Biochemist: What is the target, and where does the binder sit?

Structural biologist: It is a two-component LuxR family transcriptional regulator from Sphingobacterium. The site is a mostly helical surface, with hydrophobic side chains in the middle and polar groups and loops around them. All structures and outcomes here come from computation, and none is an experimental measurement.

Biochemist: The target sequence is: MTLEDNSNDKICIAFADDSTITQLLLKTLIAKDQRFHLILEADHGEMLLEKLRTAEKLPAVCILDLYMQPMNGIDTAYAIRKQYPEILLFGYSTSTEPKDIKNMLRAGVVAVSDKNAVNVSELLEKIYDYLSIPK

The 70-residue minibinder starts as: NIPMAYVKLNEPMSKELLFMLPELLETMRDEGMNIQRVEIKSLSEKEVLVTIEDIAPKPFAQHLRDLEAQ

Predicted starting complex, target first:
Amino acid sequence: MTLEDNSNDKICIAFADDSTITQLLLKTLIAKDQRFHLILEADHGEMLLEKLRTAEKLPAVCILDLYMQPMNGIDTAYAIRKQYPEILLFGYSTSTEPKDIKNMLRAGVVAVSDKNAVNVSELLEKIYDYLSIPK
Amino acid sequence: NIPMAYVKLNEPMSKELLFMLPELLETMRDEGMNIQRVEIKSLSEKEVLVTIEDIAPKPFAQHLRDLEAQ
Repeated sequence: MTLEDNSNDKICIAFADDSTITQLLLKTLIAKDQRFHLILEADHGEMLLEKLRTAEKLPAVCILDLYMQPMNGIDTAYAIRKQYPEILLFGYSTSTEPKDIKNMLRAGVVAVSDKNAVNVSELLEKIYDYLSIPK
Repeated sequence: NIPMAYVKLNEPMSKELLFMLPELLETMRDEGMNIQRVEIKSLSEKEVLVTIEDIAPKPFAQHLRDLEAQ
């Protein structure tokens, strides 16, 4: 099996978010965006981690909500960073509290977007731009 | 020729997320929903219930029943 098949044409992306409205937007707008391929979706951190454990292919990017139960975005980020260090983590949260943002960044999230200021279309642009910059 | 109203969304949401509603409605319309009604009702200080309906014409028999109920 070649490692340079059609899957390299799109950025594989996953999310965990417990808002039905946010889930609908993420699912639909990612599916319409030819740069991305949605491979995993979860209502909370535990579900995302279980899906990662059994996935045949890992996402390049996970979008993490902060306020989720039973497992929040901070704890989810720590677990992903520990088990899947190659996955890039982006926060997407209603919280603007500096402590919450600091804790997400400390957990290994590379950037946190405010749901009140950044819609899903804009979030996808930010993710794409981040991935397009050579490291 | 589908004569029934369908509710596509009836969910609580944070008032903080109401600014996402325009993108949501545009997205749902792009998915083929013919949005006929959007209702926002307060549930608490921080939450609203958002109801979004796709409304189809009523069958003739249902029209008659509705008129009789008036």

How do they meet?

Structural biologist: On the binder's first strand, Glu11 and Met13 touch target Thr20 and Ile21. Its first helix lays Met20, Leu24 and Thr27 along the target helix bearing Ile21, Leu24, Leu25 and Thr28. Binder Phe19 reaches target Lys115 and Asn116, while binder Glu23 hydrogen-bonds to target Val120 and Ser121. This design is our initial running best.

Biochemist: What does the first step, M13I with E23H, do?

Structural biologist: Predicted affinity is lower. Binder Met13 rests on target Ile21, and Glu23 hydrogen-bonds to the target's Val120 and Ser121 backbone and the Ser121 side chain. Histidine may be a poor substitute for that carboxylate, but the variant cannot be placed reliably, and neither edit is isolated.

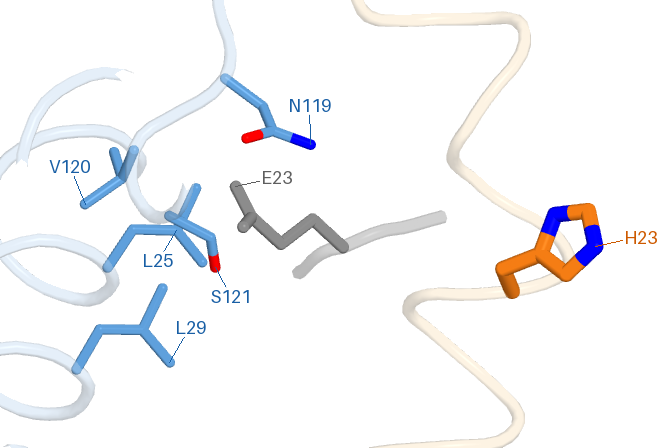
E23H overlaid on the earlier pose, with the old side chain gray, the new one orange, and target Leu25, Leu29, Asn119, Val120 and Ser121 blue. Here and below, any dashes link polar atoms that lie close in one sampled model; some don't hold up in repeat predictions, and the text doesn't count them.

Biochemist: And E11L with M13I?

Structural biologist: That is predicted to bind worse. The original pair lies against target Thr20 and Ile21, and where the replacements sit is uncertain. Isoleucine branches close to the backbone and may lack methionine's flexible reach.

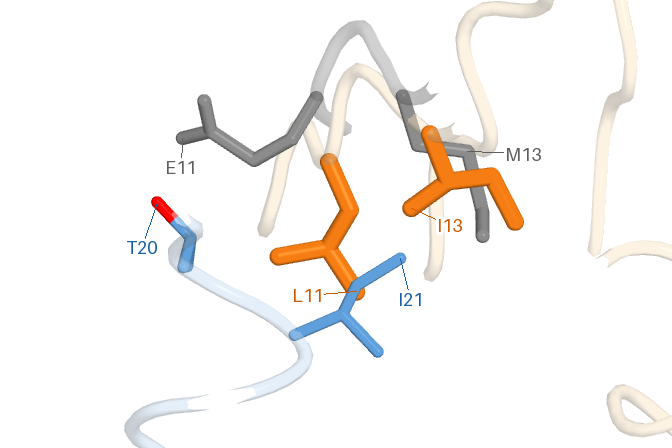
E11L and M13I overlaid on the earlier pose, beside target Thr20 and Ile21.

Biochemist: What about E23L with L24R?

Structural biologist: Predicted affinity falls, and no dependable pose emerges. Leucine cannot make the side-chain hydrogen bonds of binder Glu23. Arginine brings a charge where binder Leu24 nestles among target Ile21, Leu24 and Leu25. Either change could be costly.

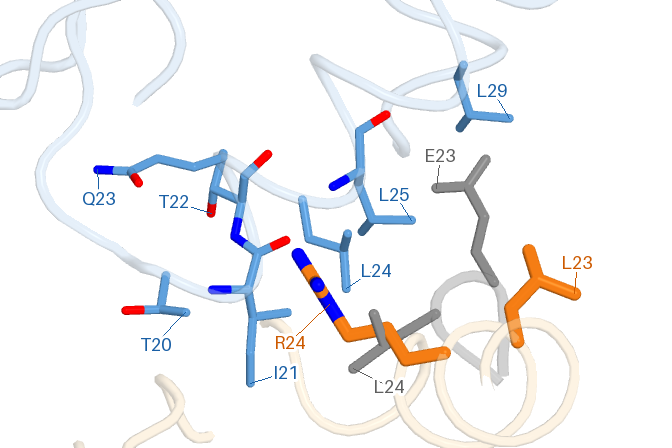
E23L and L24R overlaid on the earlier pose, near target Ile21, Leu24, Leu25 and Leu29.

Biochemist: How do M13E and F19Y fare?

Structural biologist: They are predicted to bind worse, so the start remains the running best. Glutamate puts a charge in place of the methionine touching target Ile21, and tyrosine adds a hydroxyl to the ring beside target Lys115 and Asn116. The extra polarity may be unwelcome, though the new contacts are unresolved.

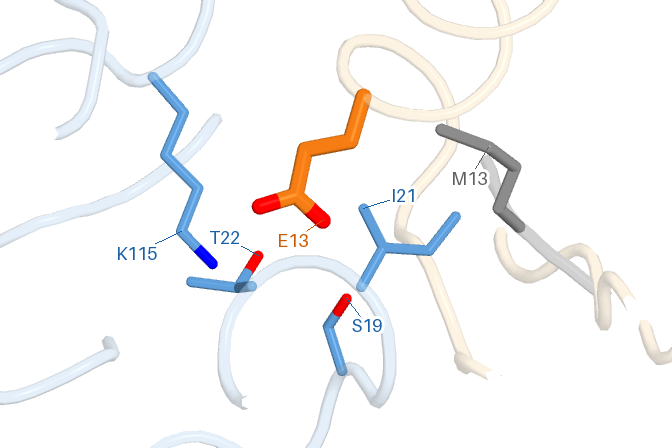
M13E overlaid on the earlier pose, with target Ser19, Ile21, Thr22 and Lys115.

Biochemist: What happens with L17D and L67F?

Structural biologist: Predicted affinity is higher, and both edits enter the running best. Binder Leu17 only grazes target Ser19, Thr22, Thr94 and Lys115, whereas Asp17 hydrogen-bonds to target Ser19 and rests against Ile21. A short polar side chain plausibly suits this polar rim. Binder Phe19 also gains contact with target Thr94. Neither residue at binder position 67 holds a steady contact here, so the contacts point toward Asp17 without isolating it.

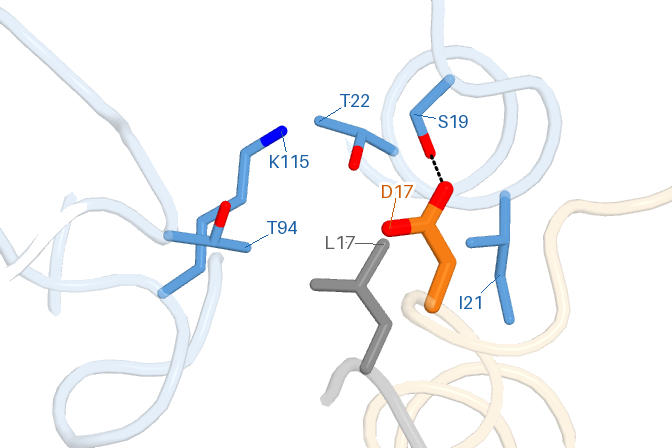
L17D among target Ser19, Ile21, Thr22, Thr94 and Lys115.

Biochemist: From there, what do E23M and T27M give?

Structural biologist: Lower predicted affinity, in a different pose. Binder Glu23 loses its hydrogen bonds, and Met23 lies on target Ile21. Where binder Thr27 meets target Thr28 and Leu29, Met27 meets Ile21 and Leu25. Losing the polar anchor may let the helix settle elsewhere.

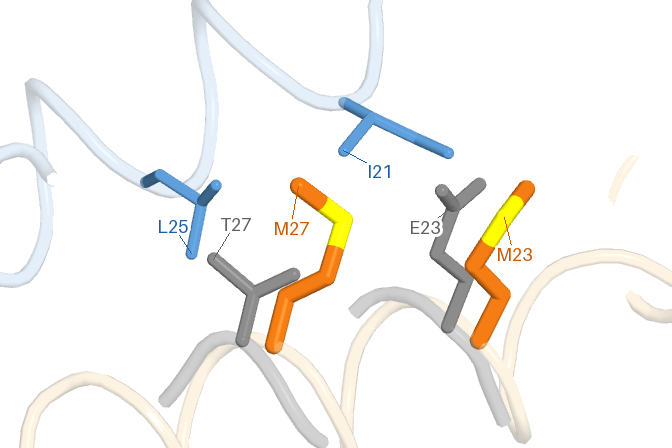
E23M and T27M near target Ile21 and Leu25, with the old binder overlaid on the new pose.

Biochemist: And F19Y with L24V?

Structural biologist: The pair is predicted to bind far worse, with no trustworthy placement. Binder Phe19 fits against target Thr94, Lys115 and Asn116, where a hydroxyl might crowd it. Valine may be too short to replace binder Leu24 against the target's hydrophobic center.

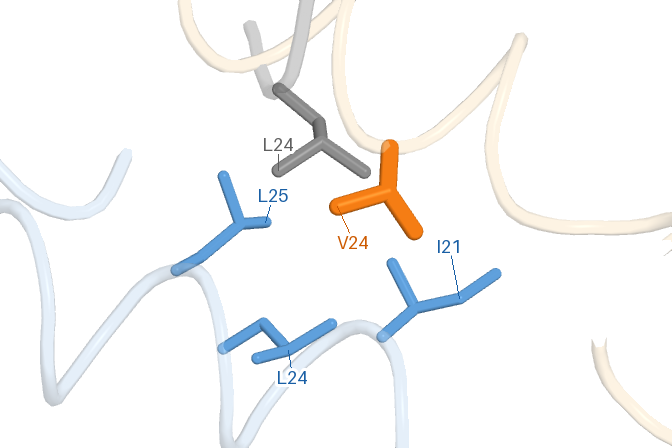
Binder edit L24V beside target Ile21, Leu24 and Leu25.

Biochemist: What comes of M13L with E23R?

Structural biologist: Predicted affinity is much lower. Leucine reshapes the side chain facing target Ile21, and arginine reverses the charge facing target Val120 and Ser121. Backbone NH groups need an acceptor, which glutamate supplies and arginine's side chain does not. That explanation is an inference, since the variant's pose is uncertain.

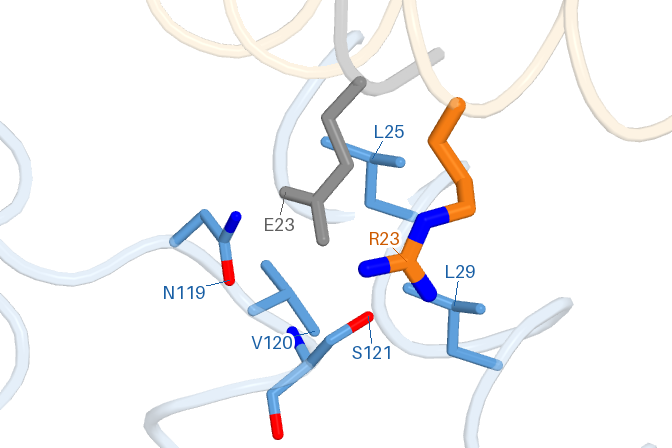
E23R overlaid on the earlier pose, near target Leu25, Asn119, Val120 and Ser121.

Biochemist: How about P12R with E31N?

Structural biologist: This variant is predicted to bind far worse and has no clear pose. Binder Pro12 only brushes target Thr20, but Glu31 forms a salt bridge with target Lys32 in the running best. Neutral asparagine cannot keep that pairing, and removing proline may loosen the binder's backbone.

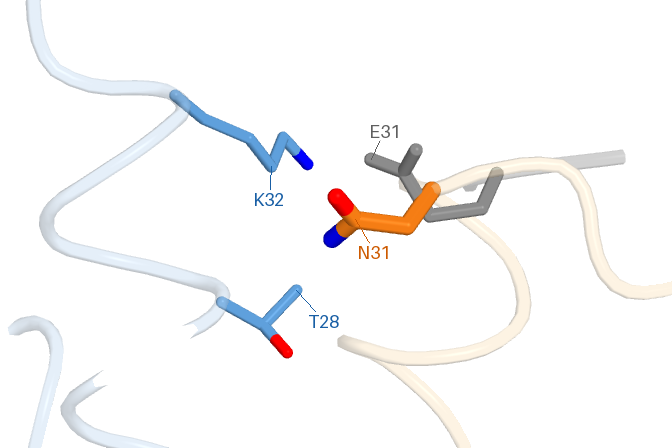
E31N overlaid on the earlier pose, beside target Thr28 and Lys32.

Biochemist: What do L9F and E11V do?

Structural biologist: Predicted affinity is much higher, making this the running best. Binder Leu9 and Glu11 scarcely reach target Leu24 and Thr20 in the preceding design, while Phe9 and Val11 pack against them, respectively. The larger ring probably closes a gap, and valine suits both a strand and threonine's methyl group, though their shares cannot be separated.

Elsewhere, binder His63 now lies against target Lys27 and hydrogen-bonds to Thr28, and binder Glu31 adds packing with target Lys32. Binder Leu21 loses its contact with target Ile21.

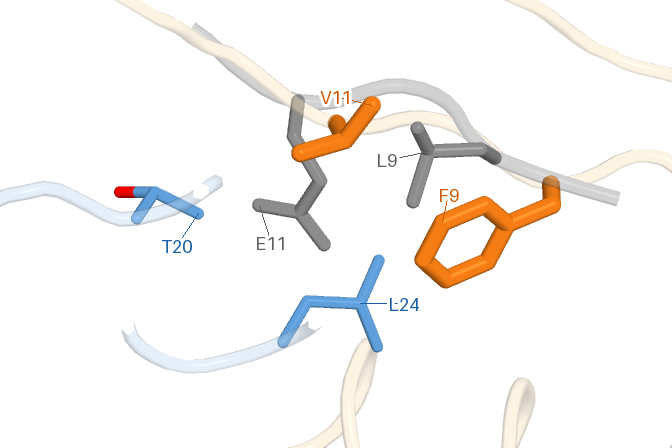
E11V and L9F with target Thr20 and Leu24.

Biochemist: What is the effect of D17N with E31R?

Structural biologist: Predicted affinity drops sharply. Binder Asp17 and Glu31 engage target Ser19 and Lys32, but neither replacement keeps a steady contact. Binder Phe19 and Glu23 also lose packing against target Thr94 and Val120. Arginine may be repelled by the lysine, and asparagine may accept the serine's hydrogen bond less strongly.

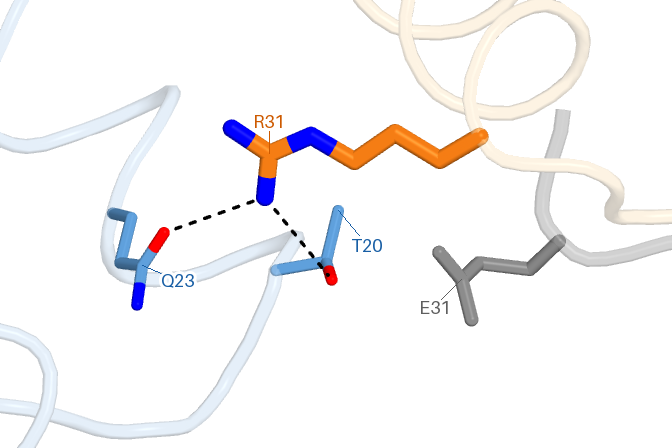
E31R with target Thr20 and Gln23, the old binder overlaid on the new pose.

Biochemist: And E31N with P59E?

Structural biologist: That is predicted to bind much worse, without a reliable pose. Asparagine again removes the charge that pairs with target Lys32. Binder Pro59, in the second helix, has no lasting target contact, so contacts cannot explain any part it plays.

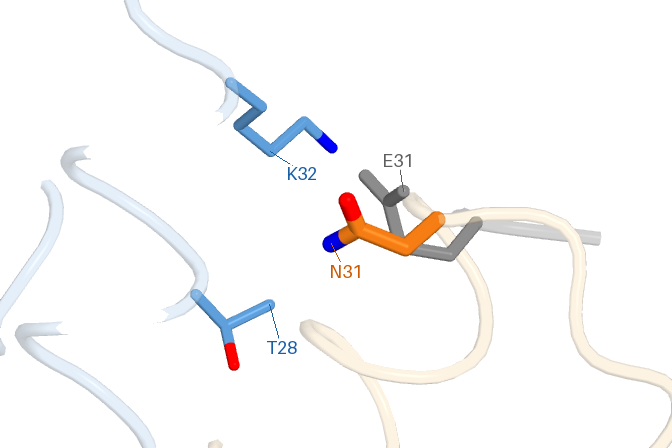
E31N near target Thr28 and Lys32, overlaid on the earlier pose.

Biochemist: How does P12R with E31N behave on this running best?

Structural biologist: Predicted affinity is far lower here too. The pose shifts, and binder Arg12 touches target Ala117 and hydrogen-bonds to its backbone. However, binder Asn31 only skims target Thr20, with the Lys32 bridge gone. Binder Asp17, Phe19 and Glu23 lose packing against target Ile21, Thr94 and Val120, respectively. The new bond apparently cannot repay those losses.

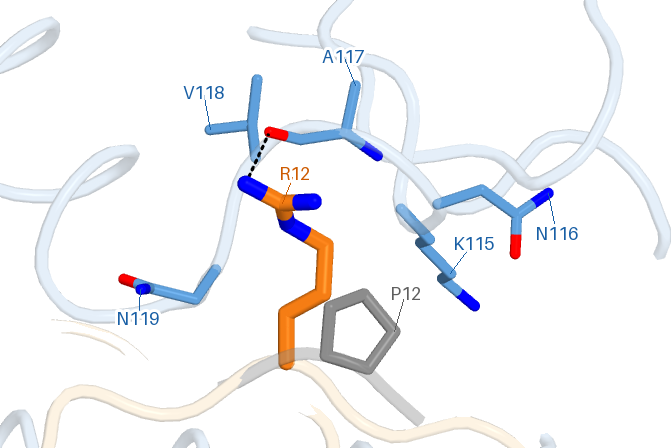
P12R beside target Lys115 through Asn119, with the old binder overlaid on the new pose.

Biochemist: What about F67L with Q70W?

Structural biologist: The variant is predicted to bind far worse. Although it has no steady contact when introduced, binder Phe67 now spans target Thr20, Gln23, Leu24 and Lys27. Leucine keeps only Leu24 and Lys27. Binder Gln70 grazes target Lys27 and Glu41, while Trp70 finds no stable partner. Binder His63 moves its packing from target Lys27 to Thr28, and binder Val11 picks up target Leu24. Losing the ring's broad coverage is a likely cause, though tryptophan may contribute.

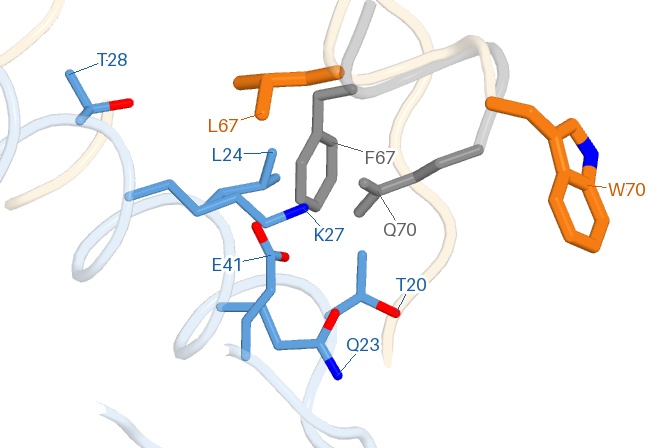
F67L and Q70W with target Thr20, Gln23, Leu24, Lys27, Thr28 and Glu41.

Biochemist: How does the step with E23L and T27S turn out?

Structural biologist: Predicted affinity is much lower. Binder Leu23 lacks glutamate's hydrogen bonds and hardly reaches target Leu25. Binder Ser27 only skims target Leu25, Thr28 and Leu29, suggesting that threonine's methyl helps fill this space. Binder Phe19, Met20 and Glu31 also lose packing with target Thr94, Thr22 and Lys32, respectively.

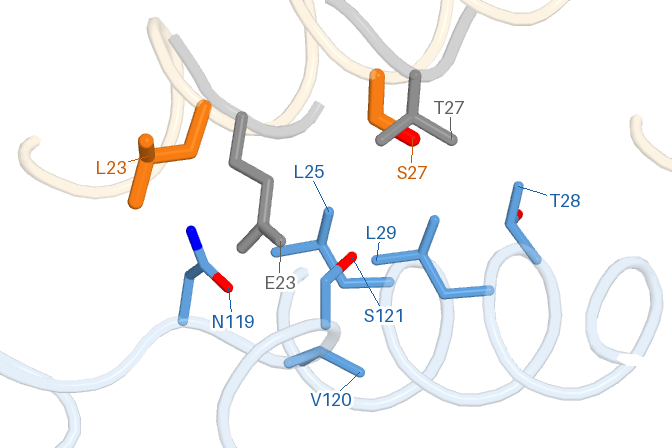
E23L and T27S with target Leu25, Thr28, Leu29, Val120 and Ser121.

Biochemist: And F19W with T27M?

Structural biologist: They are predicted to bind far worse. Both enlarge binder side chains that already make contact, Phe19 with the target's loops and Thr27 with target Thr28 and Leu29. Crowding is plausible, but there is no dependable pose to confirm it.

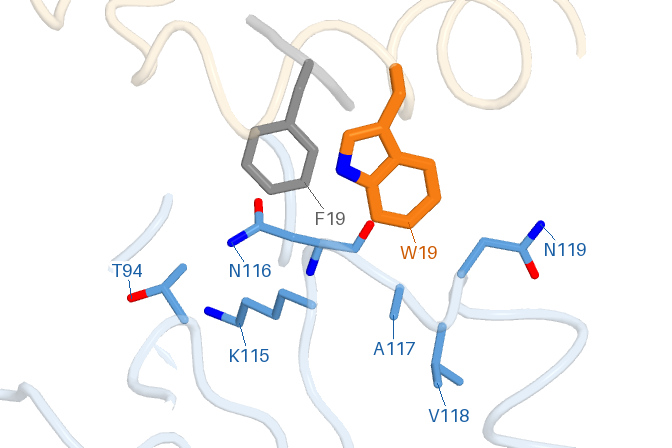
F19W beside target Thr94 and Lys115 through Asn119.

Biochemist: What do E23M and L64F give?

Structural biologist: Much lower predicted affinity. Binder Phe64 rests on target Leu24, which Leu64 hardly reaches, and binder Met23 still lies against target Leu25 and Asn119. Yet the hydrogen bonds to target Val120 and Ser121 vanish. The added hydrophobic contact seems unable to replace them.

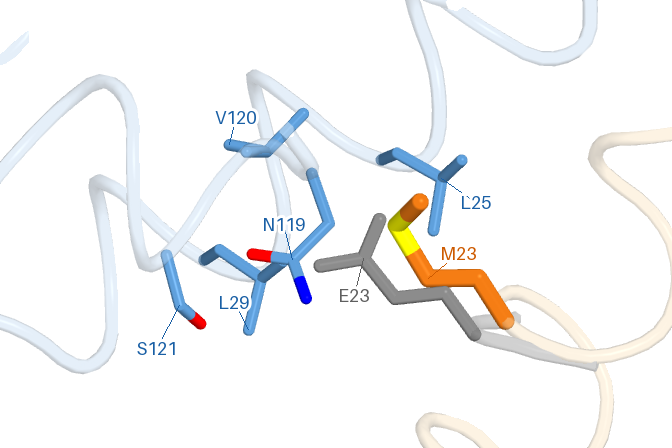
E23M among target Leu25, Leu29, Asn119, Val120 and Ser121.

Biochemist: What happens with V11L and P12R?

Structural biologist: The pair is predicted to bind far worse, and its placement is uncertain. Binder Val11 sits against target Thr20, with Pro12 just brushing it. Replacing a compact branched residue and a rigid one may disturb this stretch of strand.

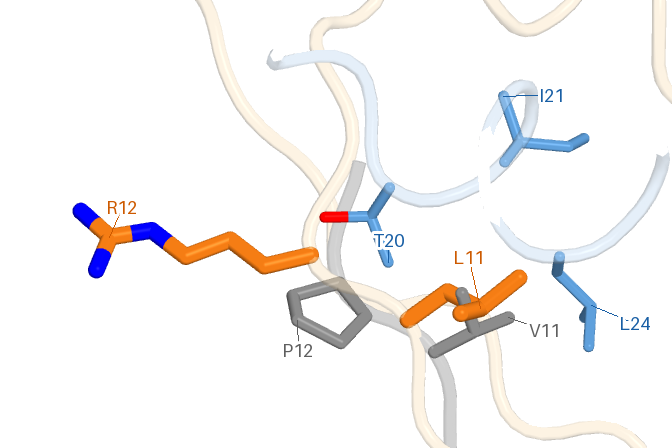
P12R and V11L overlaid on the earlier pose, near target Thr20, Ile21 and Leu24.

Biochemist: Which design is best overall?

Structural biologist: The one carrying L9F, E11V, L17D and L67F. It is predicted to bind far better than the start, with a confidently modelled interface. Its sequence is: NIPMAYVKFNVPMSKEDLFMLPELLETMRDEGMNIQRVEIKSLSEKEVLVTIEDIAPKPFAQHLRDFEAQ

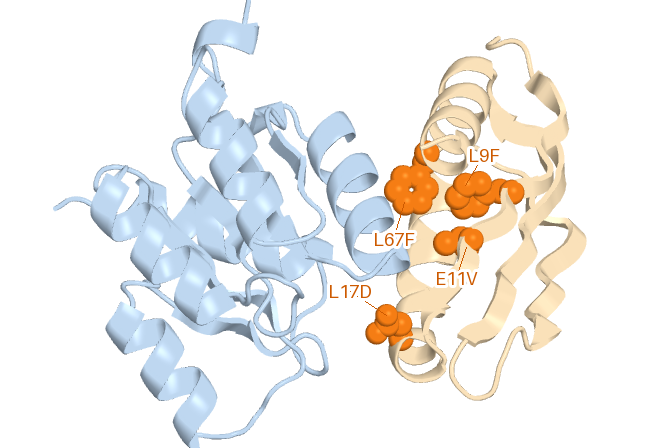
The whole final complex, with the target pale blue, the binder pale orange, and side chains that differ from the start as orange spheres.

Biochemist: So what does this target want from a binder?

Structural biologist: The predictions favor a fitted hydrophobic center. Binder Met13, Met20 and Leu24 cover the patch around target Ile21 and Leu25, with binder Thr27 against target Thr28 and Leu29. They favor phenylalanine at binder positions 9 and 67 over target Leu24, compact Val11 against target Thr20, and Phe19 against the target's loops.

Around that center, they favor acidic binder side chains: Asp17 for target Ser19, Glu23 for target Val120 and Ser121, and Glu31 for target Lys32. Binder His63 adds a hydrogen bond to target Thr28.

They disfavor variants that neutralize or reverse those acids, put charge at binder positions 13 or 24, enlarge Phe19, resize Thr27, shrink Leu24 or Phe67, or replace Pro12 with arginine. Because every step pairs its edits, each preference at a single position remains an inference.